# Side-chain variation at the interface between an antibody Fv and a DUF6593 protein

The target was a DUF6593 domain-containing protein from the fungal family Physalacriaceae, possibly one domain of a longer chain. Its binding site spanned several β-strands, their adjoining loops and a neighbouring helix.

Target sequence: MSQNASLILTLQPDNPCNTTITDQDDSGKTLYQVYTLYEPSVTTFVKNGAGDIIASWEWREIRSDIITLLGASPTPVSSWLKKSIVPLKDTVTFEDHAGRKYKWKGNGPGLSFELYREDDKIQPIARFRKSRRTADSTYTLAQLIFDERGEEIRDLIVISFLVLEKSRRETENSTVNRADVRALPAFSF

Starting antibody Fv: VH: QVQLVQSGAEVKKPGASVKVSCKASGYIFLFFNLNWMRQAPGQGLEWMGWIEPPRGIKTYADKFQGRVTFTLDTSISTAYMELSRLRSDDTAVYYCARFSYIPPPGSDDGGIWGQGTLVTVSS VL: DVVMTQSPLSLPVTLGQPASISCRSSQSLLSSLGVSFLHWYLQKPGQSPQLLIYLASNRASGVPDRFSGSGSGTDFTLKISRVEAEDVGVYYCMQSSQLPKTFGQGTKLEIK

Predicted structure:
Amino acid sequence: MSQNASLILTLQPDNPCNTTITDQDDSGKTLYQVYTLYEPSVTTFVKNGAGDIIASWEWREIRSDIITLLGASPTPVSSWLKKSIVPLKDTVTFEDHAGRKYKWKGNGPGLSFELYREDDKIQPIARFRKSRRTADSTYTLAQLIFDERGEEIRDLIVISFLVLEKSRRETENSTVNRADVRALPAFSF
Amino acid sequence: QVQLVQSGAEVKKPGASVKVSCKASGYIFLFFNLNWMRQAPGQGLEWMGWIEPPRGIKTYADKFQGRVTFTLDTSISTAYMELSRLRSDDTAVYYCARFSYIPPPGSDDGGIWGQGTLVTVSS
Amino acid sequence: DVVMTQSPLSLPVTLGQPASISCRSSQSLLSSLGVSFLHWYLQKPGQSPQLLIYLASNRASGVPDRFSGSGSGTDFTLKISRVEAEDVGVYYCMQSSQLPKTFGQGTKLEIK
């Protein structure tokens, strides 16, 4: 669908585990800060524009990561973001707090995520555009692009995207990958 | 044990400046925004702003813009709040605080305040 | 700025009896995650504020279960089922939905 976006967020750098997410039209305003700590366990945190941590997930090598959404108990990501059992299907579903259902498409190597409400399979409410090199050796910044319906659940879209894109890049990791989700800044005191 | 320990009470004259320190221990200093609040005698609490380690990005409440400066010394896990051009109505207890409602690994509390620093502005 | 209005501002209570404090915000504190960015603090005499309730209804670590919070959006309540002597102090609600973070005026709880 070709509808104009109502909100464009820029990820800088293009790393779902360590990035600053700003409103493209208000580049001085941070809407999310995403960062990962390695000790005592590897955990990614999402901080909103009011400085509150709104989600965290603890990385696991074999079992599903454990995610804690603000106001909820820790739970396996796989219990929240449900992959299709159909082989080779690239979809992941989740629900918002009101029970409304959403579907991410693009969970596979080389793909880019698009989010749909289950009641509208034609117009995505959010989509991800990867960073890319331009002809003049600069990069177009990575973007999350929302329509008005996506803005209504912006936090959930940002959190679910970051979790899924980390996993998607890890699956891609056996080939050349332009973003290294495991190359995290060290925090030390 | 997570702690925020502030510098001691100060007495200042109108027009001077004051610098309050806040030393963090027992948690990852560079991970959390450090908030500053104040409380005038017999009054409620007022948020002044925060500083974001490690880069030192600052956000000031509009009321204090232009008079307050937040800084960091990350080598000693210490934040500073400097308030200039003091007036008698700046007499207050000043607090630093860390807010968190999802504990990171190694954290035992979702909200820690310093003990407060009384700043008295009188002629 | 989001204005936070508490009532009552003074709350004398008989020891062992329940207490209730109301907090109203000038705009909704409800997030798309389904939680409200409303927190309750107690400032005991001579002490720094301490967190009691976060996100409207969650007790902070170490807070007795006689404290409970409820509400969503714009209207919130803190309840103490049985007031004890150690509960004396000033109670503040605080919103963290928008900057600047803002506090209610405070409710002074006293044993009568």
């Amino acid at each position: 669908m070709s509808q104009n976006a109502s909100l464009i967020l820029t990820l800088q750098p293009d790393n779902p585990c360590n990035t600053t997410i700003t409103d493209q039209d208000d580049s001085g305003k941070t809407l999310y800060q995403v960062y990962t700590l390695y000790e005592p366990s590897v955990t990614t945190f999402v901080k909103n524009g009011a400085g509150d941590i709104i989600a965290s997930w603890e990385w696991r090598e074999i079992r599903s990561d454990i995610i804690t959404l603000l106001g909820a108990s820790p739970t396996p990501v796989s219990s929240w973001l449900k992959k299709s059992i159909v082989p080779l299907k690239d979809t992941v579903t989740f629900e918002d707090h009101a029970g409304r259902k959403y579907k991410w498409k693009g969970n596979g190597p080389g793909l880019s995520f698009e989010l749909y409400r289950e009641d509208d399979k034609i117009q995505p409410i959010a989509r991800f555009r990867k960073s890319r090199r331009t002809a003049d050796s600069t990069y177009t910044l990575a973007q999350l692009i929302f329509d008005e319906r996506g803005e209504e659940i912006r936090d959930l879209i940002v959190i679910s995207f970051l979790v899924l894109e980390k996993s998607r890049r890890e699956t891609e990791n056996s080939t050349v990958n332009r973003a290294d989700v495991r190359a995290l800044p060290a925090f030390s005191f | 044990q997570v702690q925020l320990v502030q510098s001691g009470a100060e007495v200042k004259k109108p027009g001077a400046s004051v610098k309050v320190s806040c030393k963090a221990s027992g948690y990852i200093f560079l991970f959390f925004n450090l908030n500053w609040m104040r409380q005038a005698p017999g009054q409620g609490l007022e948020w002044m702003g925060w500083i974001e380690p490690p880069r030192g990005i600052k956000t000031y409440a509009d009321k204090f813009q232009g008079r307050v400066t937040f800084t960091l010394d990350t080598s000693i896990s210490t934040a500073y709040m400097e308030l200039s051009r003091l007036r008698s109505d700046d007499t207050a207890v000043y607090y630093c605080a860390r807010f968190s409602y999802i504990p990171p690994p190694g954290s035992d509390d979702g909200g820690i305040w310093g003990q407060g620093t009384l700043v008295t502005v009188s002629s | 700025d989001v204005v936070m209005t508490q009532s009552p501002l003074s709350l004398p209570v008989t020891l062992g009896q329940p207490a209730s404090i109301s907090c109203r915000s000038s705009q909704s504190l409800l997030s798309s995650l389904g939680v409200s960015f409303l927190h309750w603090y107690l400032q005991k005499p001579g002490q720094s504020p301490q967190l009691l309730i976060y996100l409207a209804s969650n007790r902070a670590s170490g807070v007795p279960d006689r404290f409970s919070g409820s509400g969503s959006g714009t209207d919130f309540t803190l309840k103490i089922s049985r007031v004890e002597a150690e509960d004396v102090g000033v109670y503040y609600c605080m919103q963290s939905s928008q900057l600047p973070k803002t506090f209610g005026q405070g409710t002074k709880l006293e044993i009568k």

All structures and outcomes reported here came from computational prediction, and none from experiment. Binder residues are marked HC (heavy chain) or LC (light chain) and numbered sequentially along each chain. Each variant was compared with the parent sequence, the best design up to that point, and a mutation was carried forward only where stated.

## The region around target Lys47

The first variant carried HC N33D, in CDR-H1, where asparagine hydrogen-bonded to target Lys47. With aspartate installed, the Fv was predicted to be a far inferior binder. The complex could not be modelled reliably, so no contacts explained the loss. Although aspartate might seem a natural partner for lysine, the position may have needed a neutral amide able to donate hydrogen bonds.

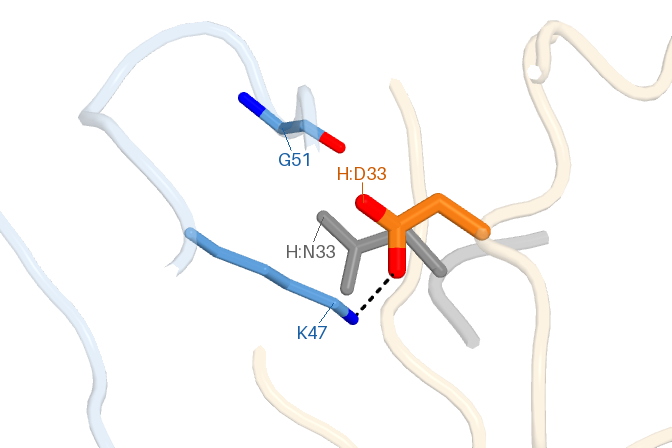
HC N33D is shown with target Lys47 and Gly51, with the old side chain in gray, the new one in orange and target residues in blue. In every panel, a dashed line is a polar contact in that particular model; only those that persist from model to model count as bonds in the text.

## The light-chain loops and neighbouring CDR-H2

LC G34I replaced a CDR-L1 glycine that only grazed target His97. It was a predicted setback for binding. Isoleucine packed against His97, but the backbone hydrogen bond from LC Ser32 to that residue disappeared, suggesting that a branched side chain disturbed a loop conformation available to glycine.

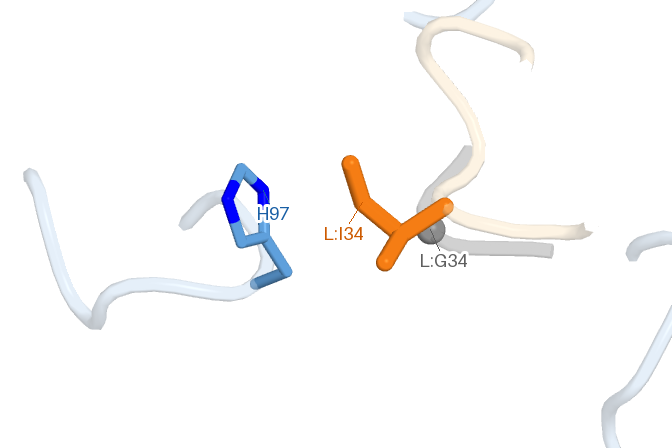
LC G34I is shown beside target His97.

LC S96T added a methyl group to a CDR-L3 serine that hydrogen-bonded to target Asp52. Computed binding moved in neither direction appreciably. Threonine made only marginal contact with target Ala50 and Asp52, while LC Lys101 lost its hydrogen bond to the Ala50 backbone and its salt bridge with Asp52. The contacts did not explain why these losses were tolerated.

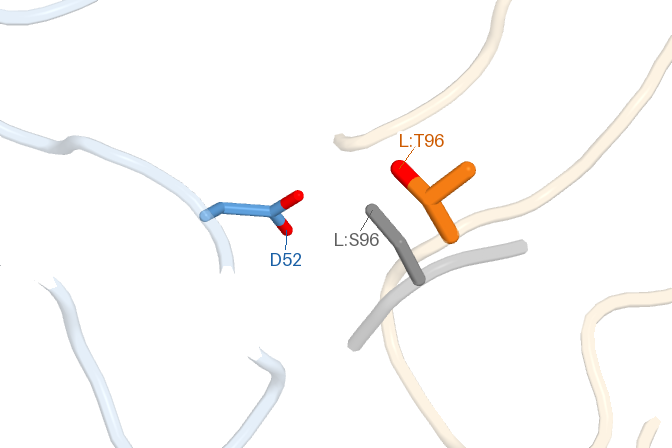
LC S96T is shown beside target Asp52.

LC S32Y altered a CDR-L1 serine that formed a backbone hydrogen bond with target His97 and, on the helix, rested against Ile153 and hydrogen-bonded to the Asp155 backbone. After this mutation, predicted affinity was much lower. No dependable binding geometry emerged; the aromatic ring may have been too large to fit so close to the helix.

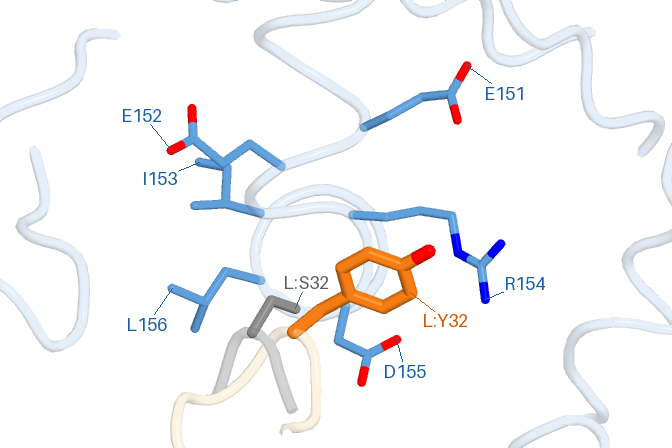
LC S32Y is shown with target residues Glu151 to Leu156.

HC R55T shortened a CDR-H2 arginine that had no persistent contact with the target. It was expected to leave binding about as it was. Threonine found no lasting partner either, consistent with a position that contributed little.

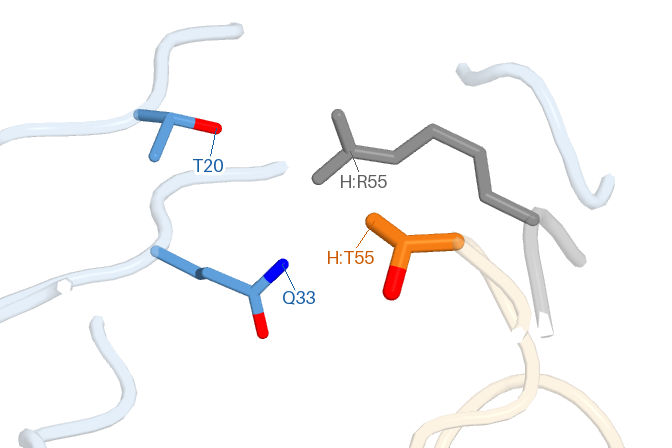
HC R55T is shown with target Thr20 and Gln33.

## CDR-H3, CDR-H1 and the target strands

HC P104L replaced a CDR-H3 proline that did not consistently reach the target. In modelled binding, this variant was superior to the parent sequence, and the mutation was retained. Leucine packed against target Phe45, although HC Ile102 lost contact with target Ile54. Covering the aromatic ring with an aliphatic side chain probably outweighed that loss.

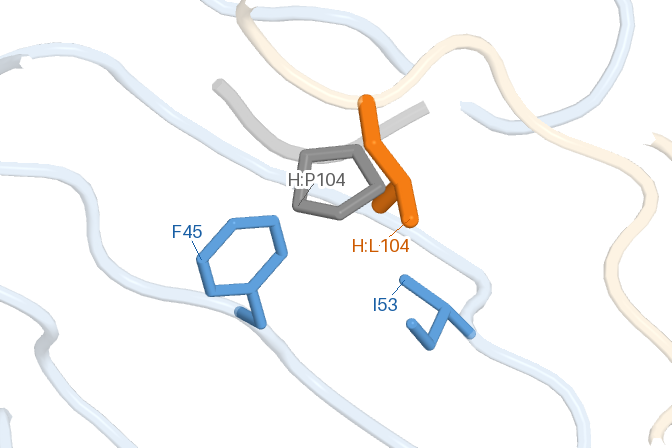
HC P104L is shown with target Phe45 and Ile53.

HC P103K changed the adjacent proline, which lightly brushed target Ser56. With lysine in place, the Fv was predicted to be a better binder, and this variant became the parent sequence. Lysine made no stable contact with the target, so direct interactions did not account for the gain. Releasing proline's backbone constraint may have let the loop settle more favourably.

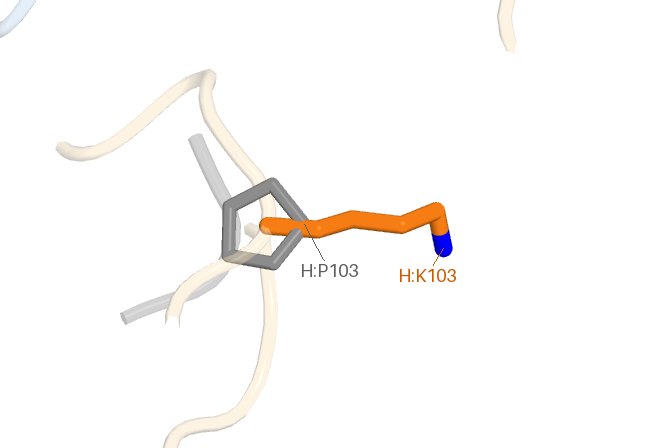
HC P103K is shown with no target residue near enough to be drawn.

HC F31I replaced a CDR-H1 phenylalanine lying against target Tyr35, Phe45 and Ile53. It was a computed improvement for binding and was carried forward. Isoleucine packed against target Leu37 and Phe45 and formed a backbone hydrogen bond with Lys47. Elsewhere, HC Asn33 gained contact with target Gly51, HC Pro54 met target Tyr35, and HC Arg55 hydrogen-bonded to the target Val34 backbone. The smaller hydrophobic residue plausibly allowed CDR-H1 and CDR-H2 to sit closer to the strands.

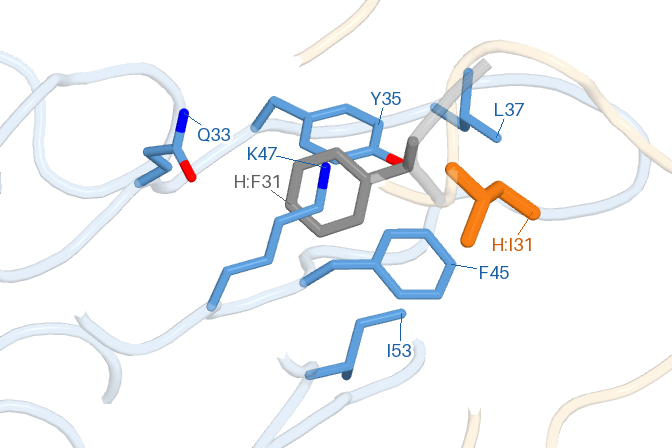
HC F31I is shown among target Gln33, Tyr35, Leu37, Phe45, Lys47 and Ile53.

## CDR-L1 at the target helix

LC S32Y was then introduced into the updated parent sequence, where serine still engaged target His97, Ile153 and Asp155. Predicted binding moved downward, less sharply than in the earlier background. Tyrosine kept the backbone hydrogen bond to His97 and lay against target Glu152 and Ile153, but the bond to the Asp155 backbone was absent. Extra packing apparently could not replace that polar interaction.

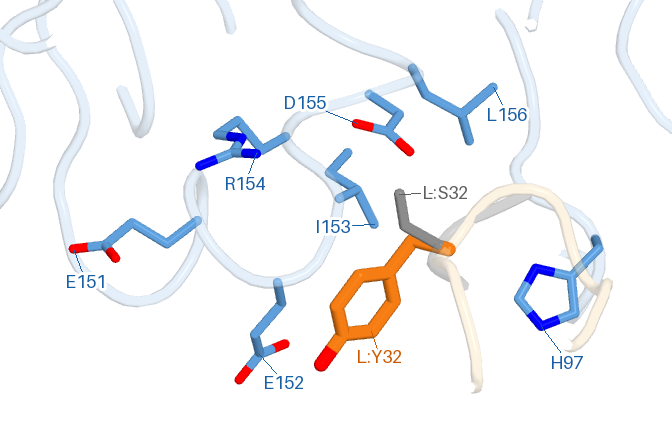
LC S32Y is shown with target His97 and residues Glu151 to Leu156.

LC S32K placed a long, positive side chain at the same site between target His97 and the helix. Modelled affinity was lower afterwards. Lysine hydrogen-bonded to the target Glu151 backbone and lay against Arg154 and Asp155, giving up the serine's interactions. Several other contacts shifted, and HC Glu52 gained a salt bridge with target Lys47, but losing the serine's close fit seemed to matter more.

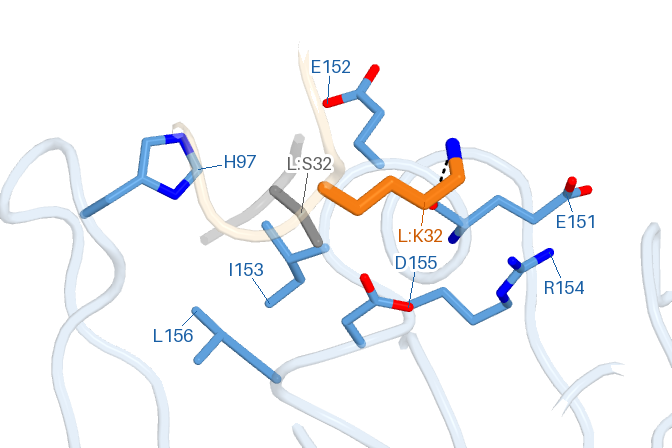
LC S32K is shown with target His97 and residues Glu151 to Leu156.

## CDR-H2 and CDR-H3 on the strand surface

HC R55A removed the arginine that now hydrogen-bonded to the target Val34 backbone. Binding was expected to remain essentially unchanged. Alanine had no sustained contact with the target, and packing was both gained and lost elsewhere. Together with the threonine variant, this suggested that the arginine was dispensable.

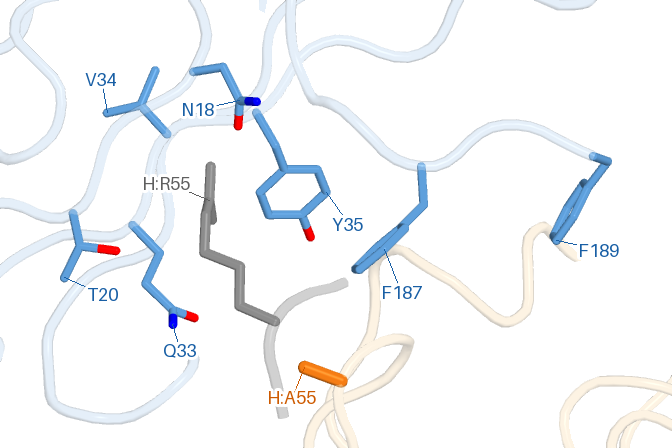
HC R55A is shown with target residues including Thr20, Gln33, Val34 and Tyr35.

HC I102E introduced a carboxylate where the CDR-H3 isoleucine nestled against target Ile53, Ala55, Thr68 and Leu70. In predicted binding, the variant was inferior to the parent sequence. Glutamate only skimmed Ile53 and Leu70, and HC Tyr101 lost its packing against target Asp52. This largely nonpolar patch probably offered little compensation for stripping water from a charged group.

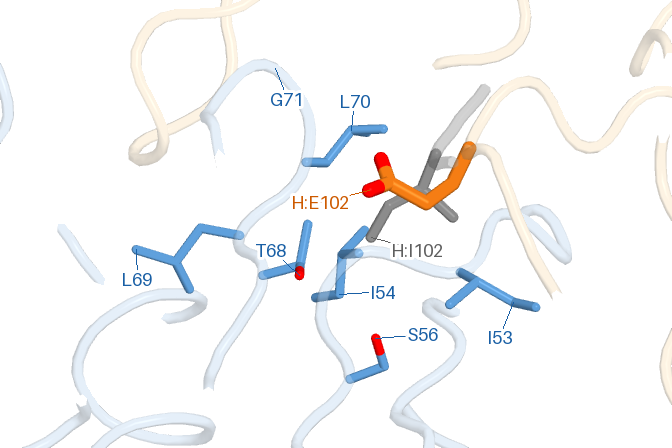
HC I102E is shown with target residues including Ile53, Thr68 and Leu70.

## The CDR-L1 and CDR-H1 surfaces

LC S31R enlarged a CDR-L1 serine in glancing contact with target His97 and Asp155. With arginine installed, the Fv was modelled as a poorer binder. Arginine formed a salt bridge with Asp155 but also approached the positive charge of target Arg154. Repulsion may have contributed, as may the added bulk beside the helix.

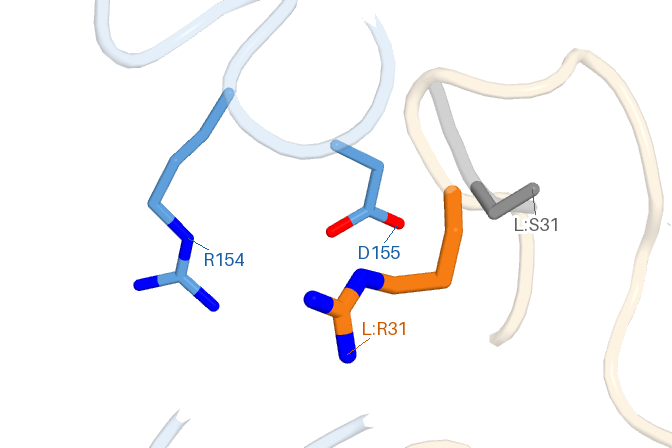
LC S31R is shown with target Arg154 and Asp155.

HC L30F exchanged a CDR-H1 leucine that scarcely reached target Tyr35, Leu37 and Lys47. The change was approximately neutral for predicted binding. Phenylalanine packed against target Tyr35 and Phe187, while HC Asn33 lost its packing against Lys47, so gain and loss may have offset each other.

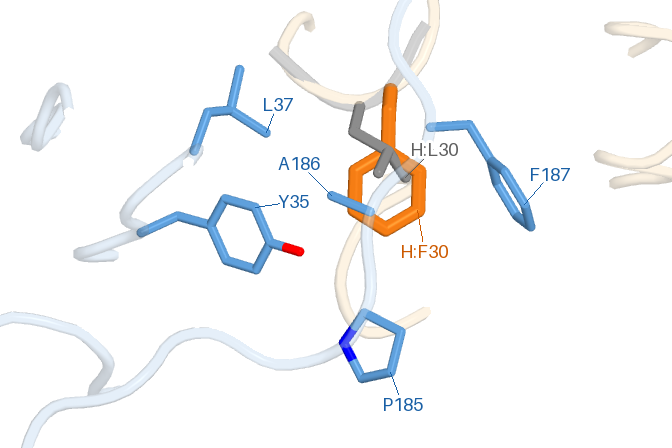
HC L30F is shown with target residues including Tyr35, Leu37 and Phe187.

HC N33L replaced the asparagine that, in this parent sequence, hydrogen-bonded to target Gln33 and Lys47 and lay against Lys47 and Gly51. Computed binding declined. Leucine retained only the Gly51 contact, and hydrogen bonds from HC Arg55 and LC Lys101 to the target backbone were also lost. Since aspartate had fared poorly too, the amide's chemistry probably mattered beyond its size.

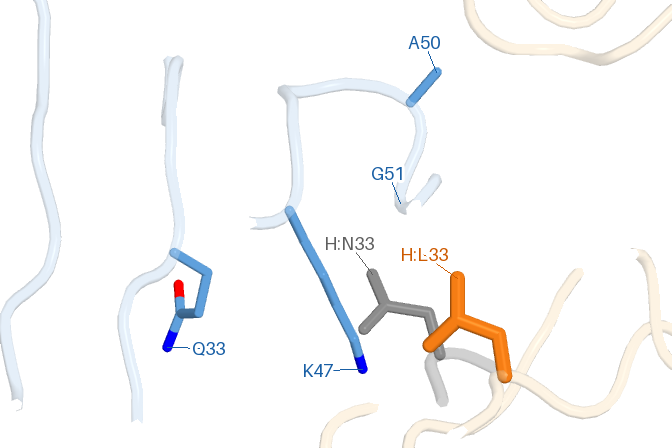
HC N33L is shown with target Gln33, Lys47, Ala50 and Gly51.

LC S32I substituted a branched hydrocarbon for the serine that linked target His97 with Ile153 and Asp155. Predicted affinity was lower after the mutation. Isoleucine preserved the Ile153 packing without the hydrogen bonds, and polar contacts gained by HC Glu52 and HC Arg55 apparently did not compensate. Like tyrosine and lysine, it lacked the bond to the Asp155 backbone, a likely common cause.

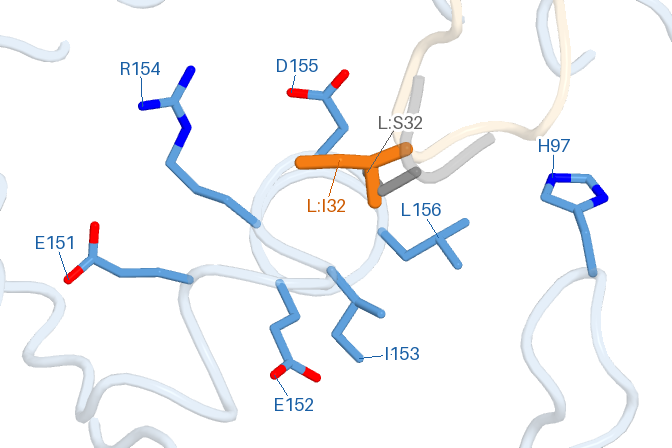
LC S32I is shown with target His97 and residues Glu151 to Leu156.

LC S31H put an imidazole ring in place of the serine at the fringe of target His97 and Asp155. It was expected to weaken binding. Histidine hydrogen-bonded to and packed against Asp155, and HC Glu52 and HC Arg55 gained polar contacts, while HC Asn33 lost packing against target Lys47. These contacts did not readily explain the decline, but the similar result with arginine suggested that larger residues fitted poorly here.

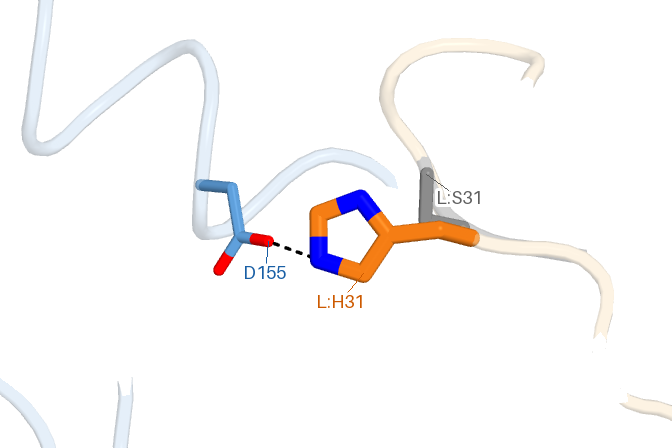
LC S31H is shown beside target Asp155.

## The interface as a whole

The best design combined HC P104L, HC P103K and HC F31I with an unchanged light chain, and its predicted binding was far better than that of the starting Fv.

Final sequence: VH: QVQLVQSGAEVKKPGASVKVSCKASGYIFLIFNLNWMRQAPGQGLEWMGWIEPPRGIKTYADKFQGRVTFTLDTSISTAYMELSRLRSDDTAVYYCARFSYIKLPGSDDGGIWGQGTLVTVSS VL: DVVMTQSPLSLPVTLGQPASISCRSSQSLLSSLGVSFLHWYLQKPGQSPQLLIYLASNRASGVPDRFSGSGSGTDFTLKISRVEAEDVGVYYCMQSSQLPKTFGQGTKLEIK

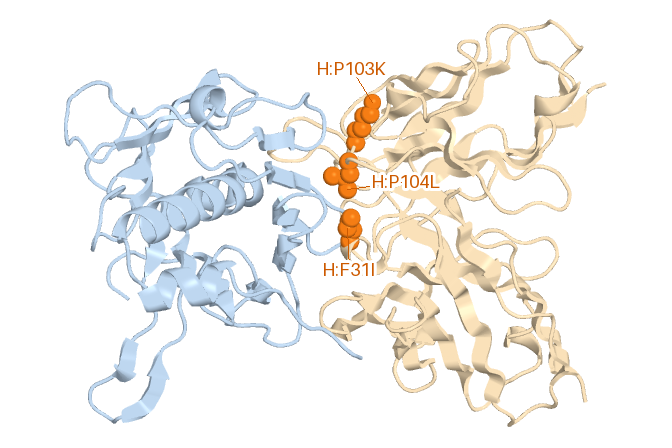
The final complex is shown with the target in pale blue, the binder in pale orange and the side chains introduced by HC F31I, P103K and P104L as orange spheres.

In this confidently modelled interface, the predictions favoured aliphatic side chains over the target strands: HC Ile31 against Leu37 and Phe45, HC Leu104 against Phe45, and HC Ile102 against Ile53, Ala55, Thr68 and Leu70. They also preferred lysine to proline at HC 103, possibly for conformational reasons.

At the polar sites, they favoured compact, neutral residues: the amide of HC Asn33 beside target Gln33 and Lys47, and LC Ser32 at the helix, with small LC Ser31 and LC Gly34 nearby. HC 30, HC 55 and LC 96 tolerated the substitutions tried. The changes to avoid, by these predictions, were acidic residues at HC 33 or HC 102, leucine at HC 33, and added bulk at LC 31, 32 or 34, even where the larger side chain made new contacts.